The target was a bacterial protein containing a DUF2203 domain. The site lay across a helical surface and its neighbouring strands and loops, and the starting design was a helical minibinder of 63 residues.

Target sequence: MSKKRFTLTEARSLLPEVRRITAEASRTVDALVREIQSVSEDDSRRKALDREYAREVRTWAETIVALGCEVKGVFLVDFDNGQGYYCWKWPETDVDHFHGYEEGFGGRLRIN

Starting design: MSERLKERLKRIIRLLKEAAKRGMGEDDFYEIFELALEIAKEEGDEDLFDEAIVLLARFFYRQ

Predicted structure:
Amino acid sequence: MSKKRFTLTEARSLLPEVRRITAEASRTVDALVREIQSVSEDDSRRKALDREYAREVRTWAETIVALGCEVKGVFLVDFDNGQGYYCWKWPETDVDHFHGYEEGFGGRLRIN
Amino acid sequence: MSERLKERLKRIIRLLKEAAKRGMGEDDFYEIFELALEIAKEEGDEDLFDEAIVLLARFFYRQ
């Protein structure tokens, strides 16, 4: 329950569902970001737009965690394998990277 | 327990504001995001989580 572990094959098998969920969320988030960037920081609508953005990110993150994955950042997904994380970043088409538990997402290396 | 976790998240939000002034590495960003998500999820405090996400997004989109 609290510790889902993935083989590389399991992570790759789940990725289509992760990508579908993320693609849907990304369309809403991208639209909100464009709208946020089009108003000044003092605009009365800015607070509501920020809240909508955060809600979309939260909903996405909760959905991904419910699949057994971990979320490292906005549209950044980790699959715990017991040694570290197989990792994926939207819009990558496959799970092709890995990083250790103490190395951040930015230190990830290609699997070959 | 709940109030203790809320205090931790509020302190992280303050640190995010300070880090934005000094510059923040991408890995620092990801670590803070993960911690904020974990704390907010355990408490179910949507307001604190949303505030952390907004601060991270503002930093992210300013770059």
């Amino acid at each position: 329950m609290s510790k889902k572990r993935f083989t590389l094959t399991e992570a790759r098998s789940l990725l289509p569902e992760v990508r579908r969920i993320t693609a849907e969320a990304s369309r809403t988030v991208d639209a909100l970001v464009r709208e946020i960037q089009s108003v000044s920081e003092d605009d009365s609508r800015r607070k509501a737009l920020d809240r909508e953005y955060a809600r979309e990110v939260r909903t996405w993150a909760e959905t991904i965690v419910a699949l057994g994955c971990e979320v490292k950042g906005v549209f950044l997904v980790d699959f715990d394998n017991g040694q570290g994380y197989y990792c994926w970043k939207w819009p990558e088409t496959d799970v092709d990277h890995f990083h250790g538990y103490e190395e951040g997402f930015g230190g990830r290396l290609r699997i070959n | 327990m709940s109030e203790r976790l809320k205090e931790r998240l509020k302190r992280i939000i303050r640190l995010l504001k300070e880090a934005a002034k000094r510059g923040m590495g991408e890995d620092d960003f990801y670590e803070i995001f993960e911690l904020a998500l974990e704390i907010a999820k355990e408490e179910g405090d949507e307001d604190l989580f949303d505030e952390a996400i907004v601060l991270l997004a503002r930093f992210f989109y300013r770059q």

All structures and outcomes here came from computed models of the interface, not from measurement.

The first design was F33Y + V54A + A57G. The starting binder had no reliable placement on the target, so the old residues had no assignable contacts. The design ranked lower and also failed to settle into place. Glycine may have weakened the third helix, though no contacts could support that reading.

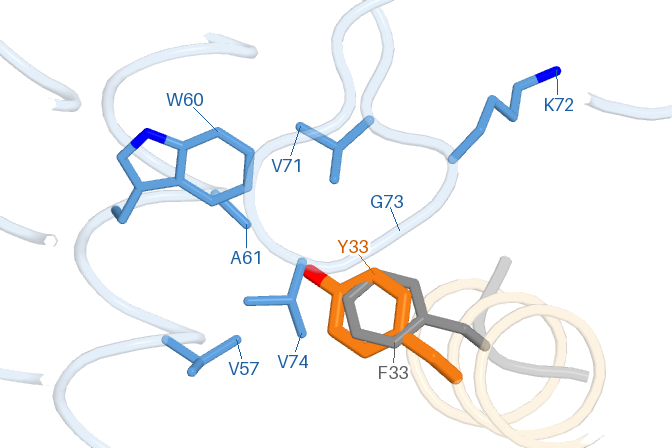
F33Y near target Val57, Val71 and Gly73, with the old side chain gray, the new one orange and target residues blue. In every panel, a dashed line is a polar contact in that particular model; only those that persist from model to model count as bonds in the text.

F33Y + E34L + I53V altered the same unplaced binder. Predicted binding was weaker, and with the pose still uncertain, the cause remained unclear.

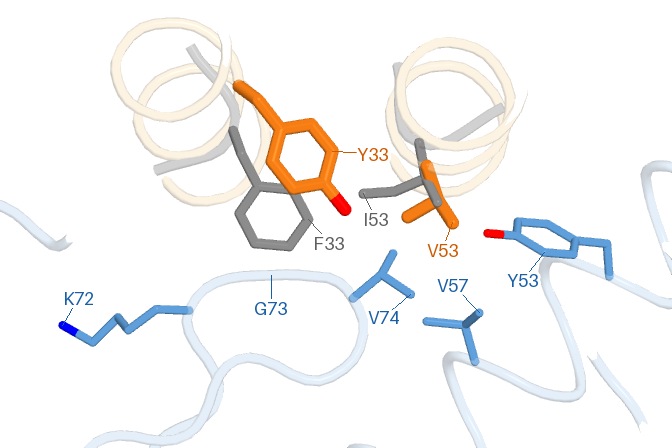
F33Y + I53V near target Tyr53, Val57 and Gly73, with the old binder overlaid on the new pose.

E38Q + V54I also began without known contacts. It ranked higher and became the working design. The binder now had a credible pose, with its Ile54 against target Asp50 and Arg51, while its Gln38 made no lasting contact. The longer hydrophobic side chain may have helped seat the third helix.

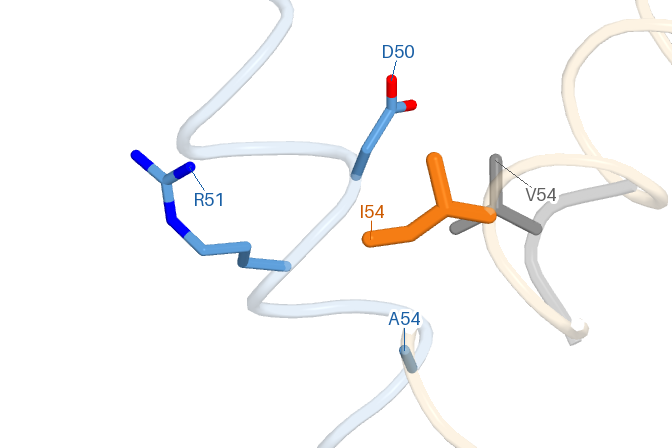
V54I beside target Asp50, Arg51 and Ala54.

In D27N + A57L + F60Q, only the old Ala57 had a steady partner, target Tyr53. The combination was predicted to be advantageous and was carried forward. Binder Leu57 kept that partner, Gln60 grazed it, and Asn27 brushed target Glu103. Binder Ile53 gained target Val57, although binder Tyr61 left the target's Tyr53. Leucine plausibly covered the aromatic ring better than alanine.

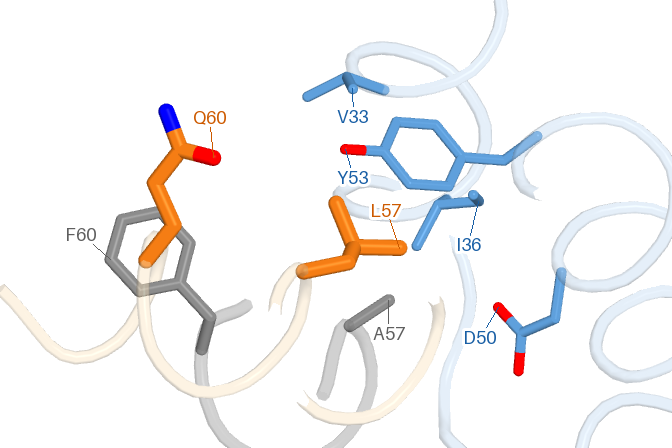
A57L + F60Q with target Val33, Ile36, Asp50 and Tyr53.

E46D + I53E + R58H changed both charge and packing. Binder Glu46 had formed a salt bridge with target Arg58, binder Arg58 had formed one with target Asp50, and binder Ile53 had rested on target Tyr53, Ala54 and Val57. Predicted binding was much weaker, and no dependable pose remained. Putting a carboxylate on a hydrophobic patch while disturbing the charge pairs was probably costly.

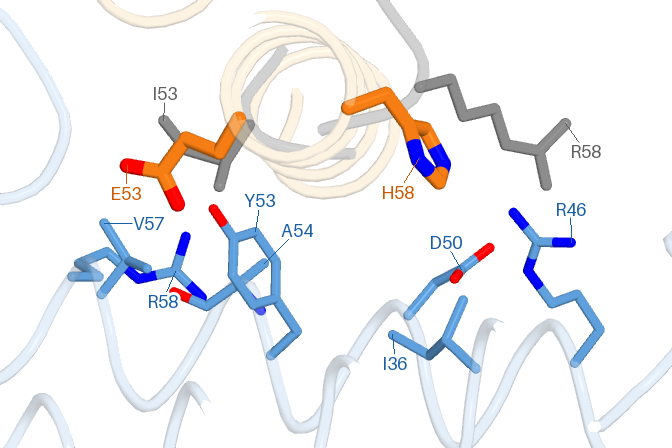
I53E + R58H with target Arg46, Asp50, Tyr53, Ala54 and Val57.

Before F33L + L57I + Q60L, binder Phe33 lay against target Val57 and the stretch from Val71 to Val74, while binder Leu57 and, lightly, Gln60 met target Tyr53. This design ranked far lower and could not be placed reliably. Isoleucine branches close to the backbone and may have fitted poorly where leucine sat, but its effect was not isolated.

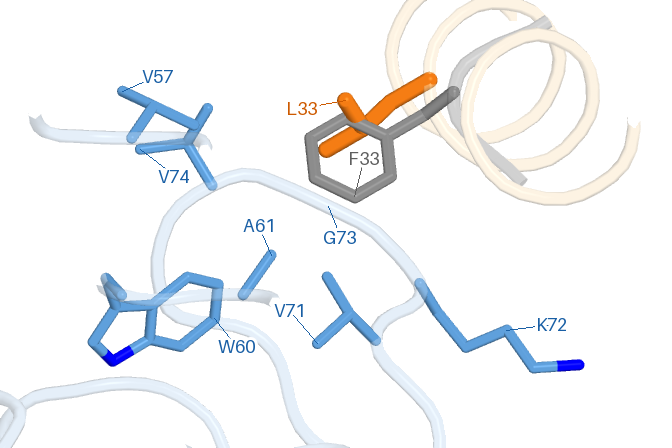
F33L with target Val57, Trp60 and Val71 to Val74.

A20R + E26Q + Y61A replaced a noncontacting alanine, a glutamate that skimmed target Gly106, and a tyrosine lying on target Val33 and Gln37. By the model, it was less likely to bind. None of the new residues held a contact, and losing the ring's coverage seemed the simplest explanation.

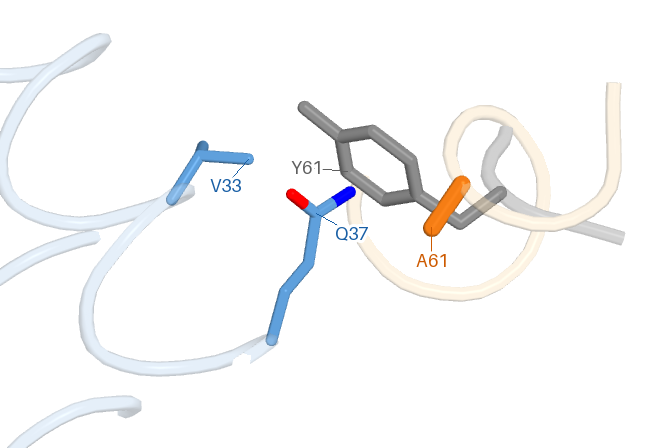
Y61A beside target Val33 and Gln37.

F33Y + D50E + L57I revisited binder Phe33, on target Val57 and the strand, and binder Leu57, on target Tyr53. It also lengthened binder Asp50, which touched target Ala54 and paired with target Arg58. The set was predicted to be severely damaging, and the pose became uncertain. L57I again fell under suspicion, as did adding a hydroxyl to a packed ring.

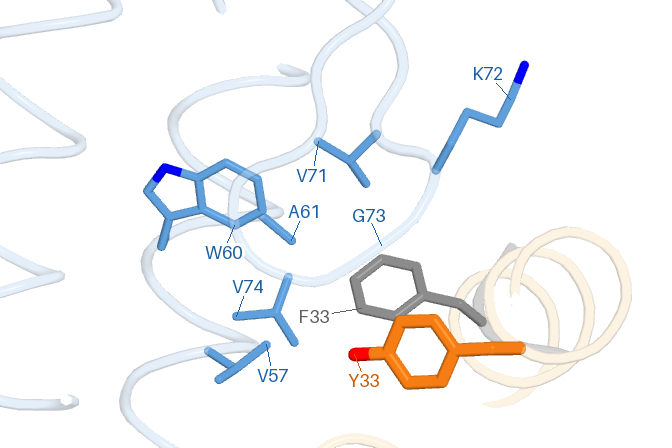
F33Y near target Val57 and Val71 to Val74, with the variant overlaid on the earlier design's pose.

Y30L + D50F + R58N replaced binder Tyr30, which lay on target Leu76 and Phe105, along with the binder's salt bridge partners for target Arg58 and Asp50. Predicted binding was far weaker, with no trustworthy placement. Neither phenylalanine nor asparagine could supply the lost charges, a likely part of the cost.

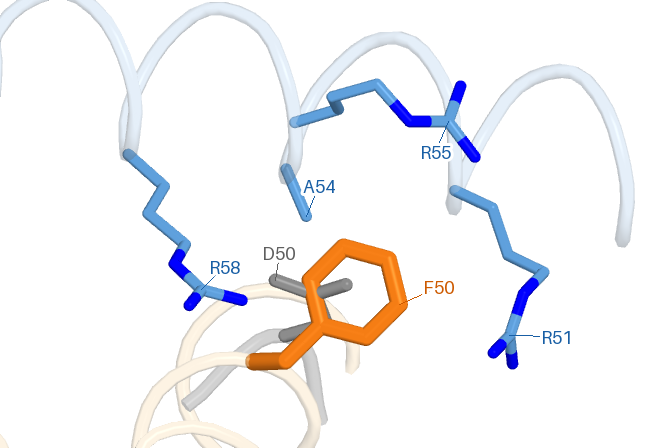
D50F with target Arg51, Ala54, Arg55 and Arg58.

Y30R + K41L + I53V changed that same tyrosine, a lysine grazing target Val65, and the isoleucine on target Tyr53, Ala54 and Val57. It ranked higher and became the working design. Binder Arg30 only brushed target Leu76, Leu41 brushed target Val71, and Val53 kept target Tyr53 and Ala54. Binder Phe33 lost much of its packing, while binder Leu37, Phe49 and Leu57 gained target Lys72, Ala61 and Ile36, respectively. The benefit may have come from this redistribution, with leucine suiting the valines near position 41.

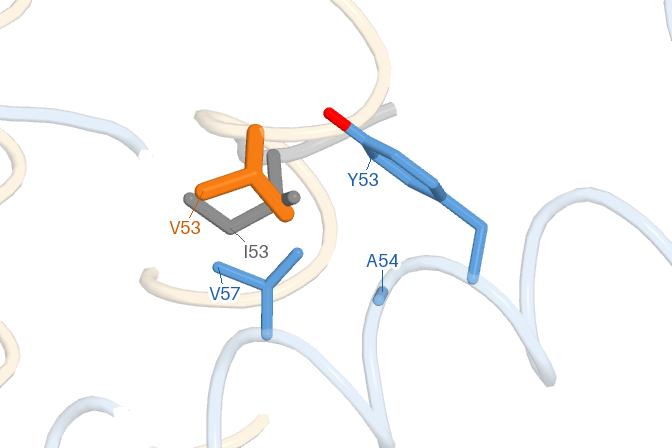
I53V against target Tyr53, Ala54 and Val57.

In L37F + E46S + D50E, the old leucine had touched target Val71 and Lys72, and both acids had paired with target Arg58. Predicted binding was weaker. Binder Phe37 reached target Ala61, Val65 and Val71, Ser46 still touched the arginine, and Glu50 kept its salt bridge. However, the pose shifted, and binder Phe49 and Leu57 lost their recent gains. The bulkier ring may have displaced the binder.

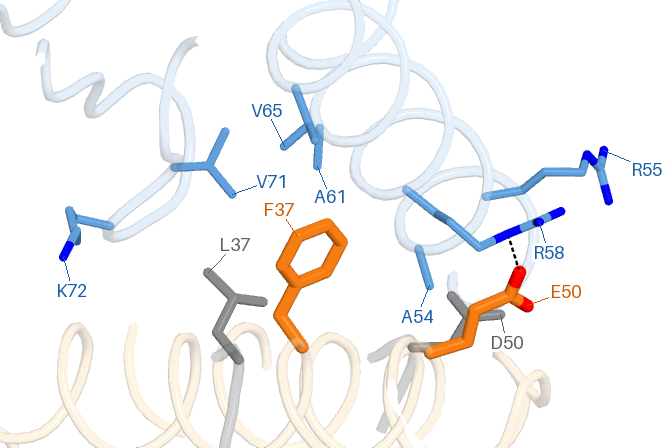
L37F + D50E with target Ala54, Arg58, Ala61, Val65 and Val71.

K6R + F33L + E46A replaced a noncontacting lysine, a phenylalanine now touching only target Gly73, and a glutamate that paired with target Arg58 but sat near target Glu62. The model rated it more likely to bind, and it became the working design. Binder Ala46 still touched the arginine, while Arg6 and Leu33 had no steady partners. Binder Arg4 gained a salt bridge to target Glu70, and binder Glu34 and Leu37 settled on target Gly73, with Leu37 leaving Val71 and Lys72. Relief of repulsion from Glu62 may have contributed, although E46S had also removed that charge in a lower-ranked design.

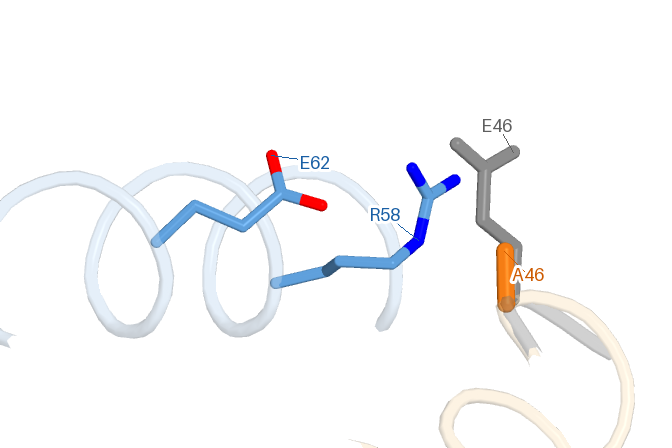
E46A beside target Arg58 and Glu62.

I13L + A20R + E34A changed two residues without steady contacts and the glutamate on target Gly73. It ranked lower. Binder Ala34 met target Lys72, and binder Glu31 gained a hydrogen bond to the backbone of target Phe105. That apparently did not repay the loss of the binder's Arg4 salt bridge and its Gln38 hydrogen bond to the Lys72 backbone.

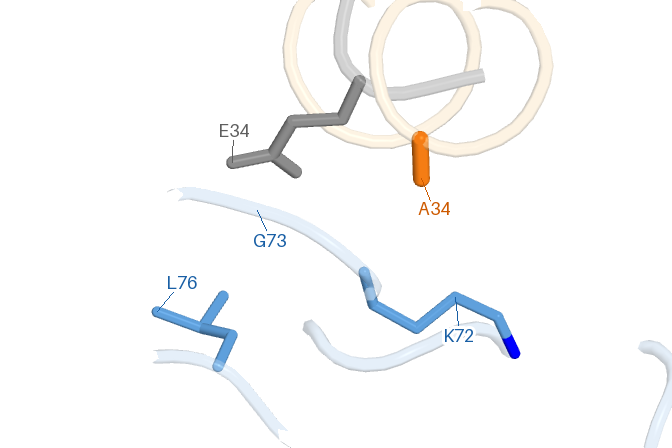
E34A with target Lys72, Gly73 and Leu76.

F49I + V53F + L57I reshaped the third helix. The old Phe49 had covered target Val57, Arg58 and Ala61; Val53 had covered target Tyr53, Ala54 and Val57; and Leu57 had met target Asp50 and Tyr53. The prediction was strongly unfavorable. Binder Ile49 kept only Arg58, Phe53 reached across to Ala61 and Val74, and Ile57 touched Ile36 and Tyr53. The pose moved and contacts with target Glu70 and Gly73 disappeared, suggesting that the relocated bulk pried the binder from the strand.

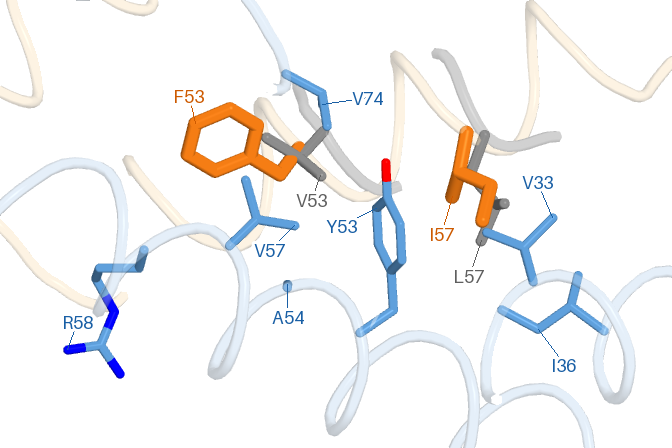
V53F + L57I with target Ile36, Tyr53, Ala54, Val57 and Val74.

Before R8I + E34Q + V53L, binder Arg8 grazed target Glu70, binder Glu34 lay on target Gly73, and binder Val53 occupied its hydrophobic patch. Predicted binding was weaker. Leu53 kept the same partners, Ile8 had none, and Gln34 touched the target only lightly. Binder Arg14 paired with target Glu102, but binder Gln38 lost its backbone bond and Leu41 left target Val65, which suggested a looser second helix.

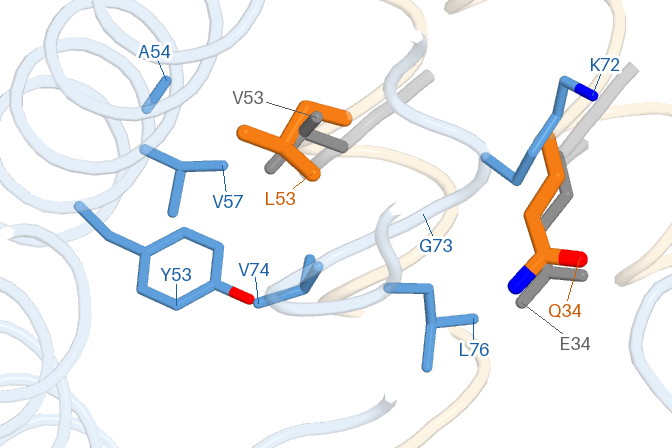
V53L + E34Q with target Tyr53, Ala54, Val57, Lys72 and Gly73.

E34A + L35E replaced the glutamate on target Gly73 and a leucine with no steady target contact. The pair was predicted to be damaging. Binder Ala34 again met target Lys72, Glu35 found no partner, and Gln38 traded its backbone bond for one to target Glu70. The binder's Arg4 salt bridge vanished again, hinting that Glu34 helped maintain this arrangement.

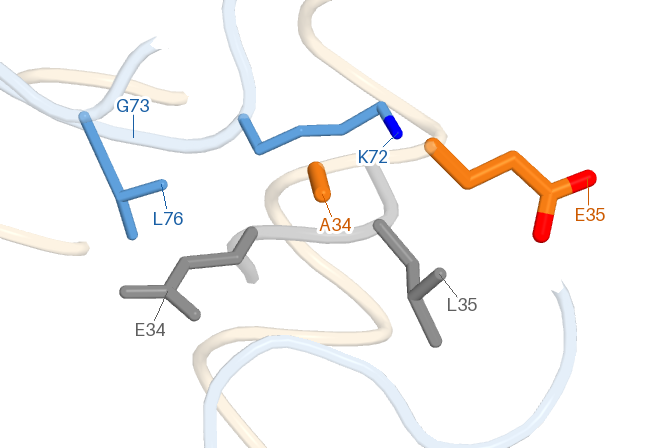
E34A + L35E with target Lys72, Gly73 and Leu76.

R4E + E34A + Y61A removed the binder's arginine bonded to target Glu70 and Tyr85, its glutamate on target Gly73, and its tyrosine on target Val33. The design ranked lower. Ala34 touched target Lys72, Glu4 and Ala61 made no lasting contact, and the pose shifted, with binder Leu41 leaving target Val65 and Val71. An acid would be expected to repel Glu70.

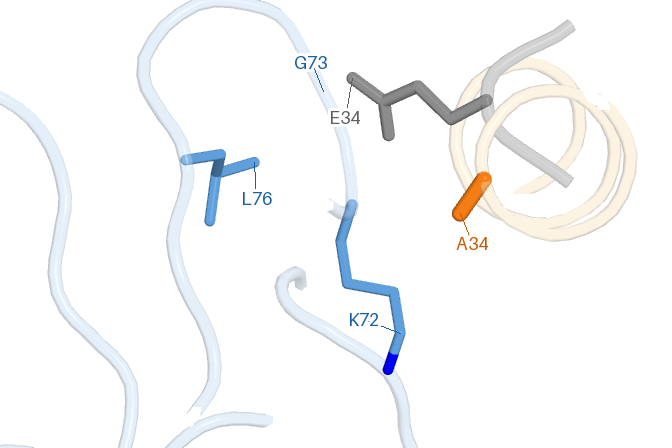
E34A near target Lys72, Gly73 and Leu76.

E34R + L37M + L41A changed both binder residues on target Gly73 and the leucine covering target Ala61, Val65 and Val71. By the model, it was less likely to bind. Arg34 skimmed target Lys72 and Leu76, Met37 lay on Gly73 and Val74, and binder Arg8 paired with target Glu70. Ala41 had no steady contact, so the uncovered hydrophobic patch was a likely cost.

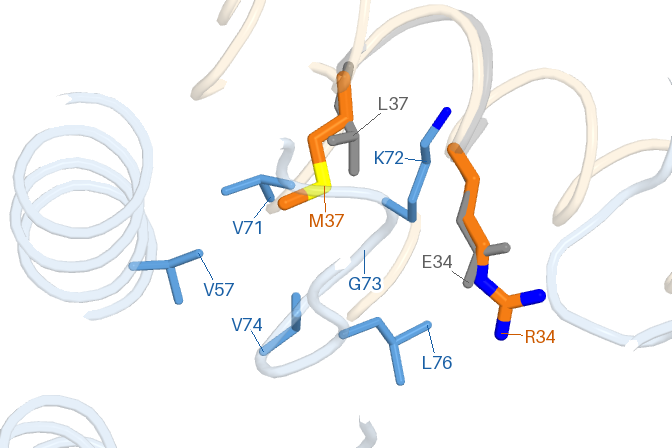
L37M + E34R with target Val71 to Val74 and Leu76.

The best design was the one produced by K6R + F33L + E46A, which also carried D27N + Y30R + E38Q + K41L + I53V + V54I + A57L + F60Q. It ranked far above the start, and its interface was confidently predicted.

Final design: MSERLRERLKRIIRLLKEAAKRGMGENDFREILELALQIALEEGDADLFDEAVILLLRFQYRQ

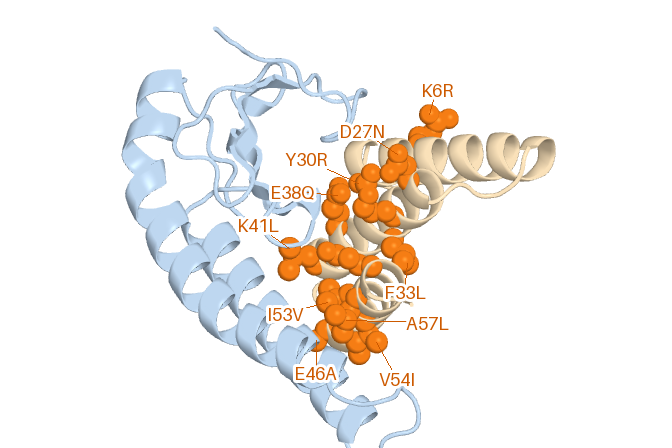
The final complex, with the target pale blue, the binder pale orange and side chains differing from the start as orange spheres.

The predictions favored closely fitted hydrophobic side chains along the target's helical face, though no substitution was tested alone. On the binder, that meant aromatic Phe49 over target Val57, Arg58 and Ala61, compact Val53 over target Tyr53 and Ala54, and Ile54 and Leu57 beside target Asp50. Binder Leu41 covered target Val65 and Val71, small Ala46 touched target Arg58, and the ring of Tyr61 reached target Val33.

The favored polar contacts joined binder Asp50 to target Arg58, binder Arg58 to target Asp50, and binder Arg4 to target Glu70 and Tyr85. Along the strand, binder Gln38 bonded to the backbone of target Lys72, while binder Glu34 and Leu37 lay on target Gly73. The model disfavored every design that put isoleucine at binder position 57, replaced Glu34, Asp50 or Arg58, trimmed Leu41 or Tyr61 to alanine, or put charge or extra bulk at position 53.